# A minibinder on the sheet of a YcxB-like protein

The binder covers a stretch of β-sheet and its bordering loops on the YcxB-like protein domain-containing protein from Cytobacillus. This surface mixes aromatic and small hydrophobic side chains with polar and charged ones. All structures and effects described here are computed by a model, not measured, and real binding may differ.

Target sequence: MELIASLTYIKVVRKIDWNVQKYEEIESEIKLFDEKIIWSEDEIDIQAVFDISFRESKKKLGTLYLHTNRGVYPFYMKDVPKHFIEQYRNLIKK

Starting binder: QSIAAVERELKNRLLAAGKTAQAEQLVRHFREFVALADREEPPDELSDEQVAALGRITDRLLAQQ

Co-folded model of the target and the binder:
């Protein structure tokens, strides 16, 4: 299984500290392999992914959407994921 | 394009092909996607890229047995 591309995305985690609810932003990676897409706590086979799309925002982080047979996974990121999506498109053409 | 019109068009493509289960899956996926996008920045309409992505999803569902 060969790593083809990766992206850094921003993950908001809910933290309970002394019974006070806080939200923190952490960086994580989404990775494209030849047979799977893997991110921190999860993975999905390429065959279960329908498409990958990206929505830009002028006010906020852009959002990469993983459209899958299990639903839609959003990934918030500072960069436009042009290369990642291009590599995905190339992969599924084969 | 209005959100409702896009949903209806894509659903009907699957129904016309006899893909009833896939049409239901498309509608659930479509609504989940719109709900996520709405939470971030409420859209009046879908962008051309969003419509194209949903079209590609529909094509994948049409190809299923």
């Amino acid at each position: 299984m060969e790593l083809i591309a990766s992206l850094t995305y921003i993950k908001v985690v809910r933290k309970i500290d002394w019974n006070v609810q806080k939200y923190e932003e952490i960086e994580s990676e989404i990775k494209l392999f030849d047979e799977k897409i893997i991110w921190s706590e999860d993975e999905i086979d390429i065959q279960a992914v329908f498409d990958i799309s990206f929505r830009e925002s002028k006010k906020k982080l852009g959002t990469l959407y993983l459209h899958t047979n299990r639903g839609v996974y959003p990934f918030y990121m500072k960069d436009v994921p042009k290369h990642f999506i291009e590599q995905y498109r190339n992969l599924i053409k084969k | 394009q209005s959100i409702a019109a896009v949903e209806r068009e894509l659903k009907n493509r699957l129904l016309a092909a006899g893909k009833t289960a896939q049409a239901e899956q498309l509608v659930r996926h479509f609504r989940e996607f719109v709900a996520l996008a709405d939470r971030e920045e409420p859209p009046d309409e879908l962008s051309d890229e969003q419509v194209a992505a949903l079209g590609r999803i529909t094509d994948r569902l049409l190809a299923q047995q």

In the starting design, binder helix 2 lays H29, E32, F33 and L36 across a patch formed by target Y65, H67, G71, V72 and P74. Binder A37, E40 and the loop residue E41 reach the region around target R55, S57 and Y76. On binder helix 3, I57, R60 and L61 gather around target F50, while R56 pairs with target D51.

Each trial modifies the baseline, meaning the best design so far, and is compared with it. Residues belong to the binder unless marked as the target's.

## Helix 2 over target H67

The first trial looks at H29->F/L61->Y, and the predicted call is much weaker binding. In the baseline, H29 hydrogen-bonds to target H67 and rests against target G71 and V72, while L61 touches target F50. The model cannot place the variant reliably, so its contacts are unknown. Phenylalanine cannot make the histidine's hydrogen bond, but the larger side chain at 61 could also be responsible.

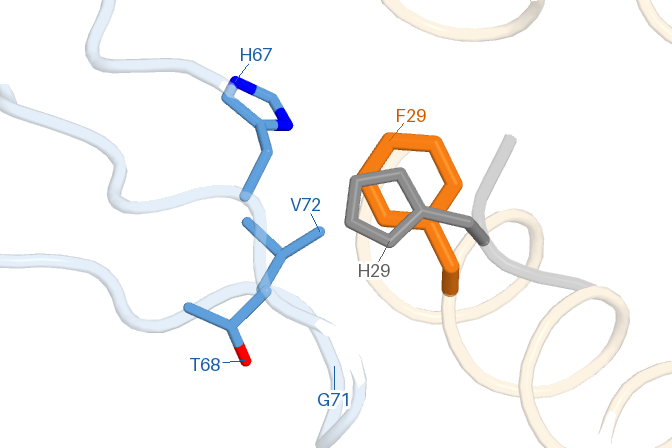
H29->F, with the old side chain in gray, the new one in orange, and target H67, T68, G71 and V72 in blue. Dashes in these pictures mark polar contacts in a single prediction; the discussion ignores those that don't recur across predictions.

For F33->W/Q50->M, the predicted direction of binding is sharply upward. W33 covers target Y65, H67 and V72, as the phenylalanine does, and M50 on helix 3 only grazes target R55, like the glutamine. The larger indole plausibly fills the aromatic patch better, although this trial does not separate the substitutions. Both enter the baseline.

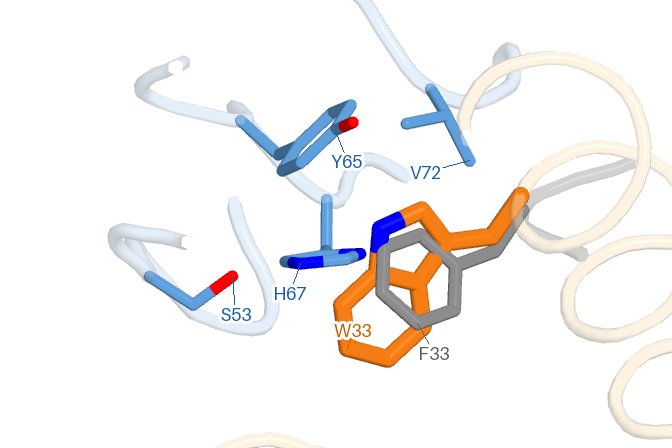
F33->W beside target S53, Y65, H67 and V72.

## The binder loop and the flanks of helix 2

With E41->H/P42->A in place, predicted binding is about the same as for the baseline, which is retained. H41 keeps a hydrogen bond to target S57 but gives up those to target R55 and the K58 backbone. A42 loses the proline's faint contact with target R55. The loop appears to tolerate some rearrangement of its polar contacts.

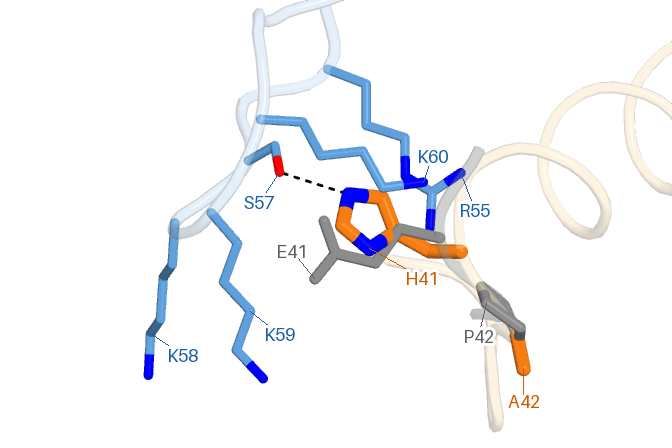
E41->H/P42->A near target R55, S57, K58 and K60.

Next comes E32->D, which is predicted to do essentially nothing to binding and is not kept. E32 lies against target G71 and V72 and hydrogen-bonds to the V72 backbone, whereas the shorter aspartate hardly reaches that valine. Elsewhere, E40 gains a salt bridge to target R55. Either the E32 contacts contribute little or other changes offset them.

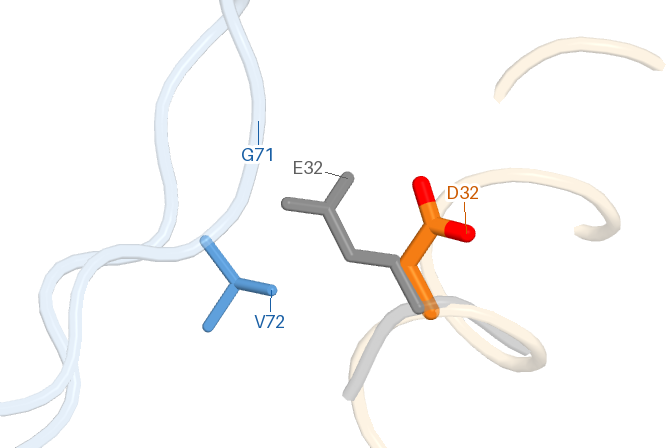
E32->D next to target G71 and V72.

The summary for Q25->Y/E41->L is a fall in predicted binding, so the baseline stands. On helix 2, Y25 turns marginal contacts with target F50 and N69 into packing and hydrogen-bonds to the target T68 backbone. L41 keeps its backbone bond to target R55 but loses the glutamate's hydrogen bonds to target S57 and K58. Leucine may be a poor match for this polar edge, though a cost from the tyrosine cannot be excluded.

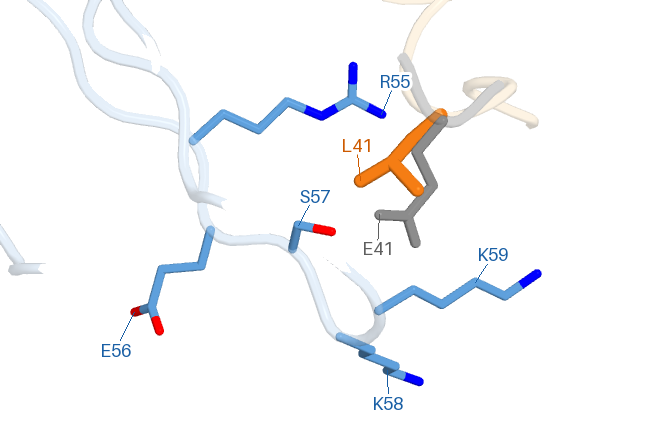
E41->L alongside target R55, S57 and K58.

## Helices 2 and 3 around target F50, D51 and H67

With H29->N/A53->K, modelled binding is far weaker than for the baseline, and the pair is dropped. N29 bonds to the target T68 backbone and no longer engages target H67. K53 on helix 3 forms a salt bridge with target D51, which alanine scarcely touches, but the binder shifts and R60 loses its bond to the target F50 backbone. Removing H29 is a plausible cause, shared with the first trial but isolated in neither.

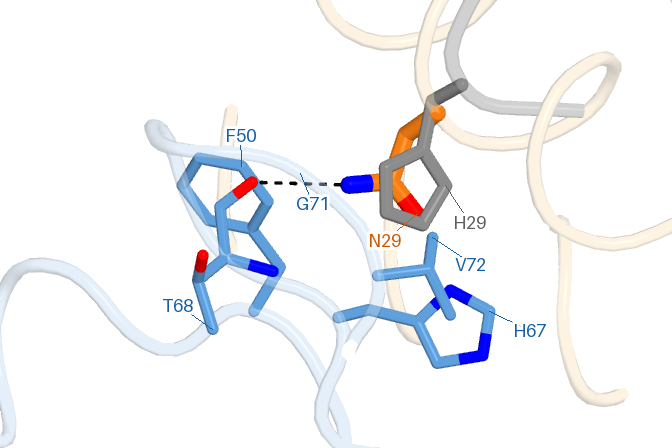
H29->N among target F50, H67, T68 and V72.

The call on I57->L is a large predicted reduction in binding, leaving I57 in place. Isoleucine contacts both target F50 and H67, while leucine keeps only the phenylalanine contact, and H29 also comes away from target G71. Since the two side chains are isomers, shape is the likely explanation: branching at the β-carbon may put bulk where it can meet target H67.

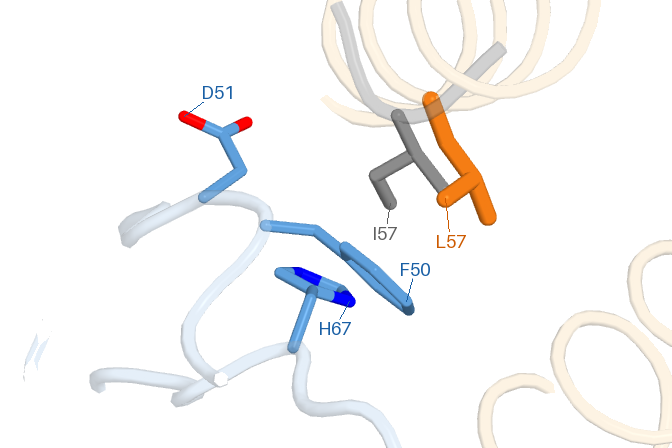
I57->L with target F50, D51 and H67.

## The rim of the interface

For P43->V, computed binding moves upward, and V43 joins the baseline. Proline and valine at this loop position both merely brush target R55, so the contacts do not explain the gain. Releasing proline's backbone constraint might let the loop settle more comfortably.

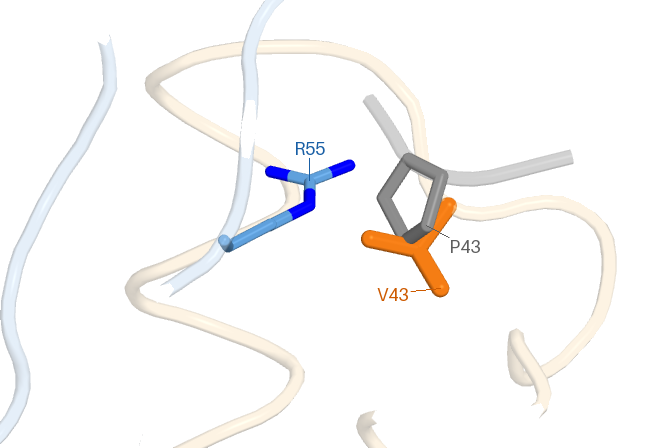
P43->V near target R55.

With Q25->R in place, expected binding is level with the baseline, so Q25 stays. The glutamine now rests on target F50. Arginine instead lies against target N69 and hydrogen-bonds to the target backbone at T68 and N69. This looks like an even trade, perhaps because exposed hydrogen bonds compete with water.

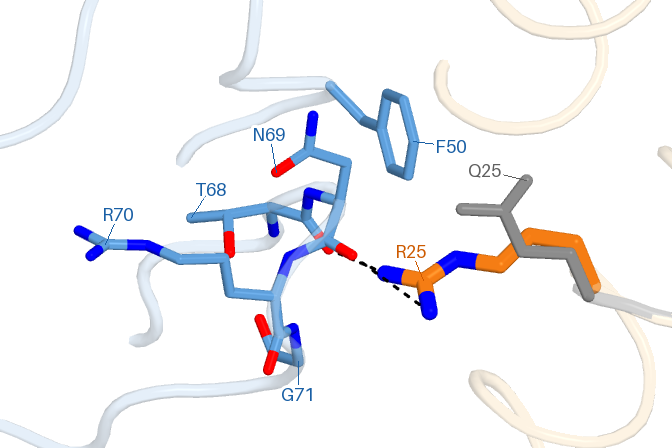
Q25->R beside target F50, T68 and N69.

E32->D gets another look, now alongside V43, and the predicted call is again no real change. Aspartate loses the packing and backbone hydrogen bond at target V72, this time with no gain elsewhere. E32 is retained, but its contacts appear dispensable.

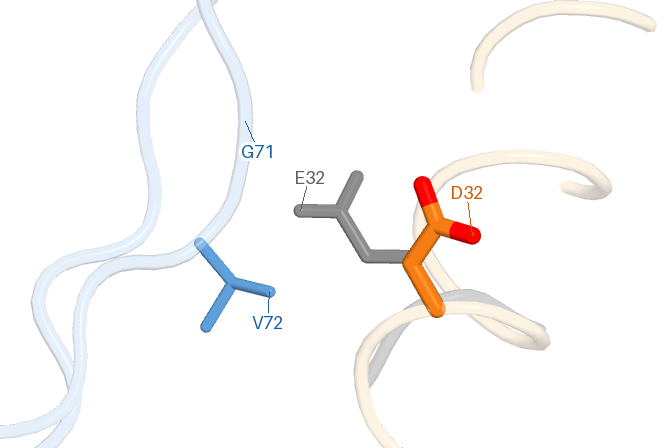
E32->D shown with target G71 and V72.

In summary, E49->Q moves predicted binding in neither direction and is not adopted. E49 on helix 3 only skims target F54, and glutamine makes no consistent target contact. The charge here probably matters little to the interface.

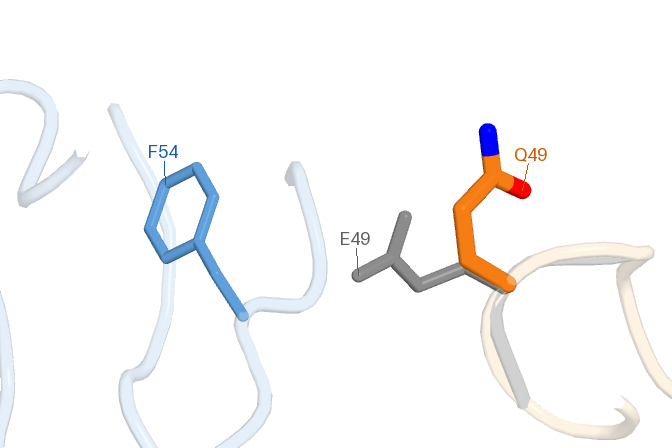
E49->Q near target F54.

## The end of helix 2, by target R55 and Y76

With E40->V/I57->V, computed binding roughly matches the baseline, which stays as it is. V40 loses the glutamate's hydrogen bonds to target T63 and Y76, while its backbone bonds to target K60. V57 still touches both target F50 and H67. Valine is β-branched like isoleucine, which fits the shape argument at 57, although the paired substitutions could mask each other.

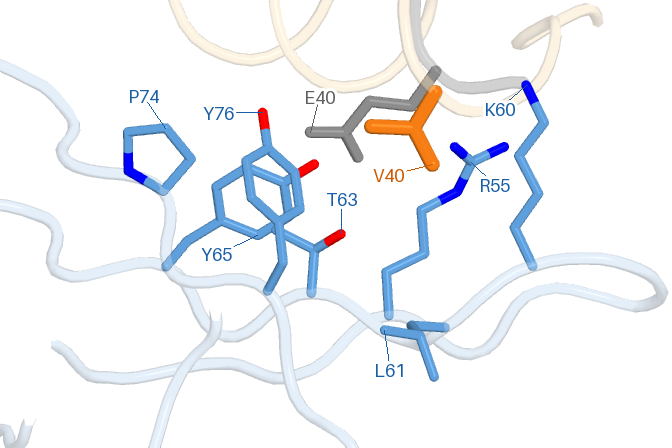
E40->V among target R55, K60, T63 and Y76.

The next trial examines Q25->I/A37->E, which is predicted to reduce binding and is set aside. I25 preserves the contact with target F50. E37 adds a salt bridge to target R55 and a hydrogen bond to target Y65. However, the backbone bonds from positions 37 and 41 to target R55 disappear, as does the bond from E41 to target S57. A larger side chain at 37 may displace the neighbouring loop, though I25 could share the blame.

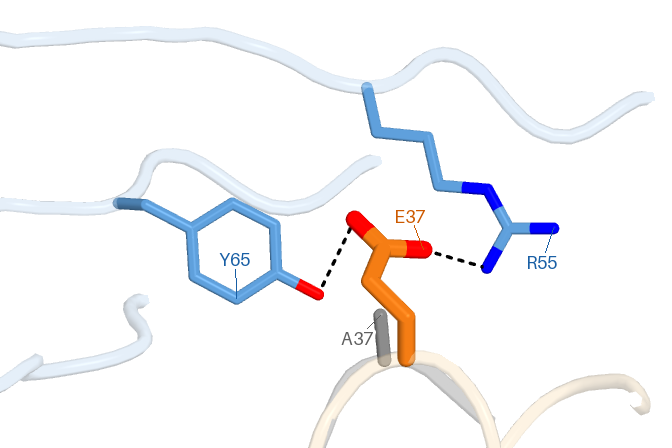
A37->E with target R55 and Y65.

## Helix 3 and the aromatic patch

For L61->M, the predicted trend in binding is flat, and L61 remains. Methionine lies against target F50 just as leucine does, suggesting that this contact does not demand a particular aliphatic shape.

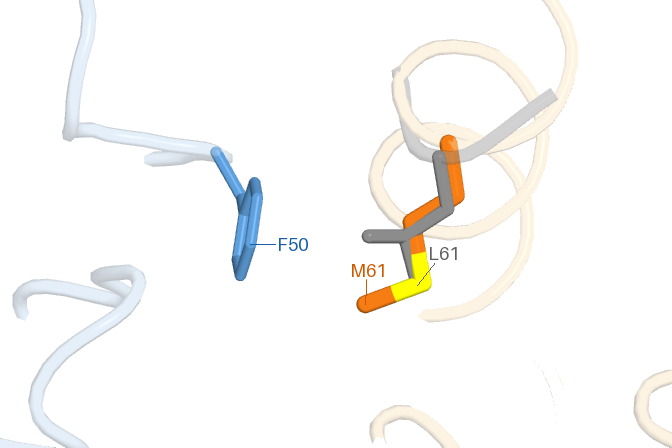
L61->M beside target F50.

With W33->M/A53->K in place, binding is predicted to be far weaker than for the baseline, and neither is kept. W33 spans target Y65, H67 and V72, and A53 sits at the fringe of target D51 and S53. The variant has no dependable bound arrangement to compare. Loss of the broad ring is a reasonable suspect, but K53 also appears in an earlier large decline.

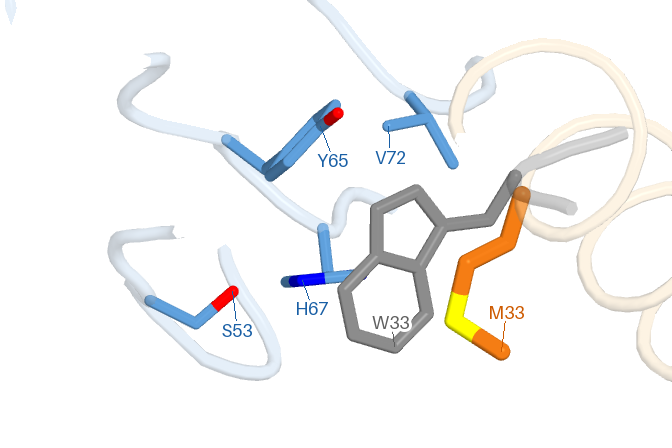
W33->M against target S53, Y65, H67 and V72.

A look at A53->R/R56->N gives a prediction of little change in binding, so the baseline holds. R53 takes over the salt bridge to target D51 and packs against target S53, while N56 hydrogen-bonds to that same aspartate. Like R56 before it, R53 sits near the positive charge of target R89. The arginine seems able to serve from either position, and a long side chain at 53 is not necessarily harmful.

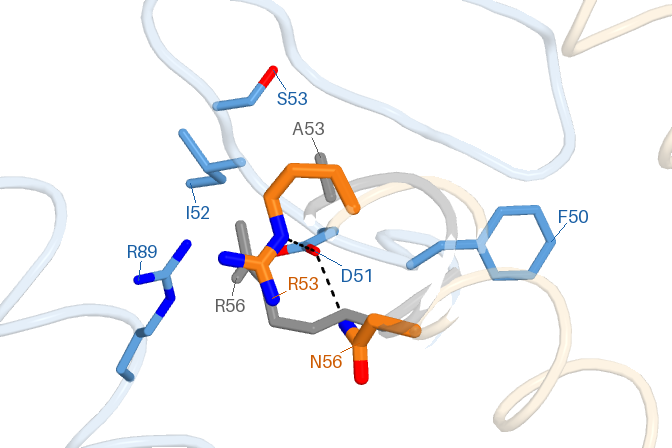
A53->R/R56->N around target D51, S53 and R89.

The summary for L61->V is no appreciable shift in expected binding, and leucine is kept. The smaller valine still reaches target F50. Together with the methionine result, this suggests a forgiving hydrophobic position.

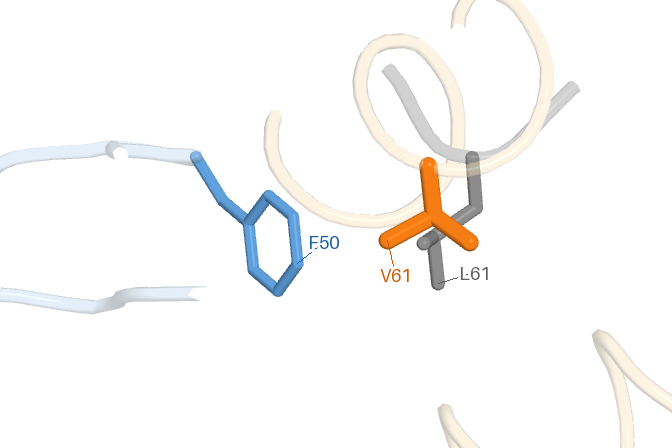
L61->V next to target F50.

With W33->T, modelled binding is weaker than for the baseline, so tryptophan stays. Threonine touches target H67 but leaves target Y65 and V72, and E32 loses its bond to the target V72 backbone. This single substitution shows that position 33 matters in the model, probably because a small polar side chain cannot cover the patch.

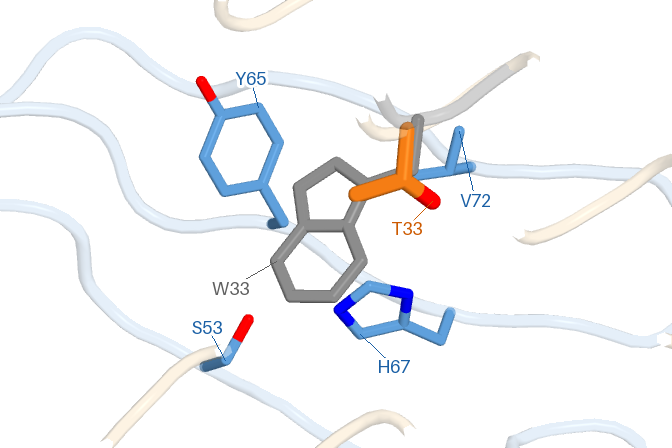
W33->T facing target S53, Y65, H67 and V72.

## The whole interface

The best design overall carries F33->W/P43->V/Q50->M. It is predicted to bind far better than the start, and its interface is modelled with confidence.

Final binder: QSIAAVERELKNRLLAAGKTAQAEQLVRHFREWVALADREEPVDELSDEMVAALGRITDRLLAQQ

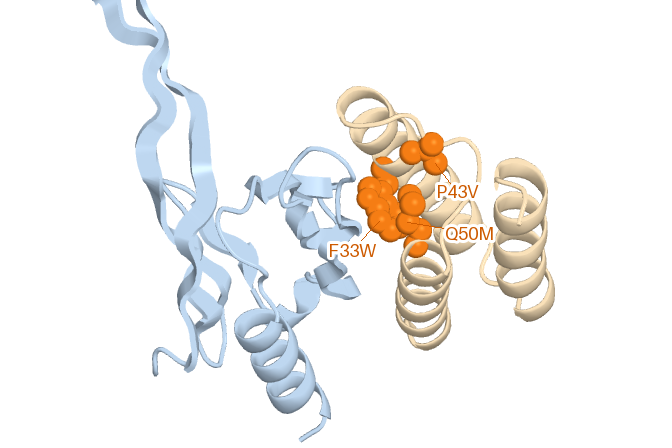
The final complex, with the target in pale blue, the binder in pale orange, and side chains that differ from the start as orange spheres.

The predictions favor a binder that closely surrounds target H67. That means a large aromatic at 33, spanning target Y65, H67 and V72, and a β-branched hydrophobic residue at 57, bridging target F50 and H67. Histidine at 29 appears to complete this core with a hydrogen bond, although it is only replaced in paired trials.

Around the core, the favored designs have an aliphatic side chain at 61 for target F50 and an arginine at 56 or 53 for target D51. They also keep a small residue at 37 and a polar one at 41 that can hydrogen-bond to target S57, both preferences inferred from paired substitutions. Valine is preferred to proline at 43, while M50 is carried along with no separate evidence of benefit. Positions 32 and 49 accept conservative changes.

The predictions argue against leucine at 57 and threonine at 33 and, less directly, against replacing H29 or introducing M33, E37, L41 or K53. An added salt bridge or hydrogen bond is no assurance of better predicted binding, especially when existing contacts are lost along the way.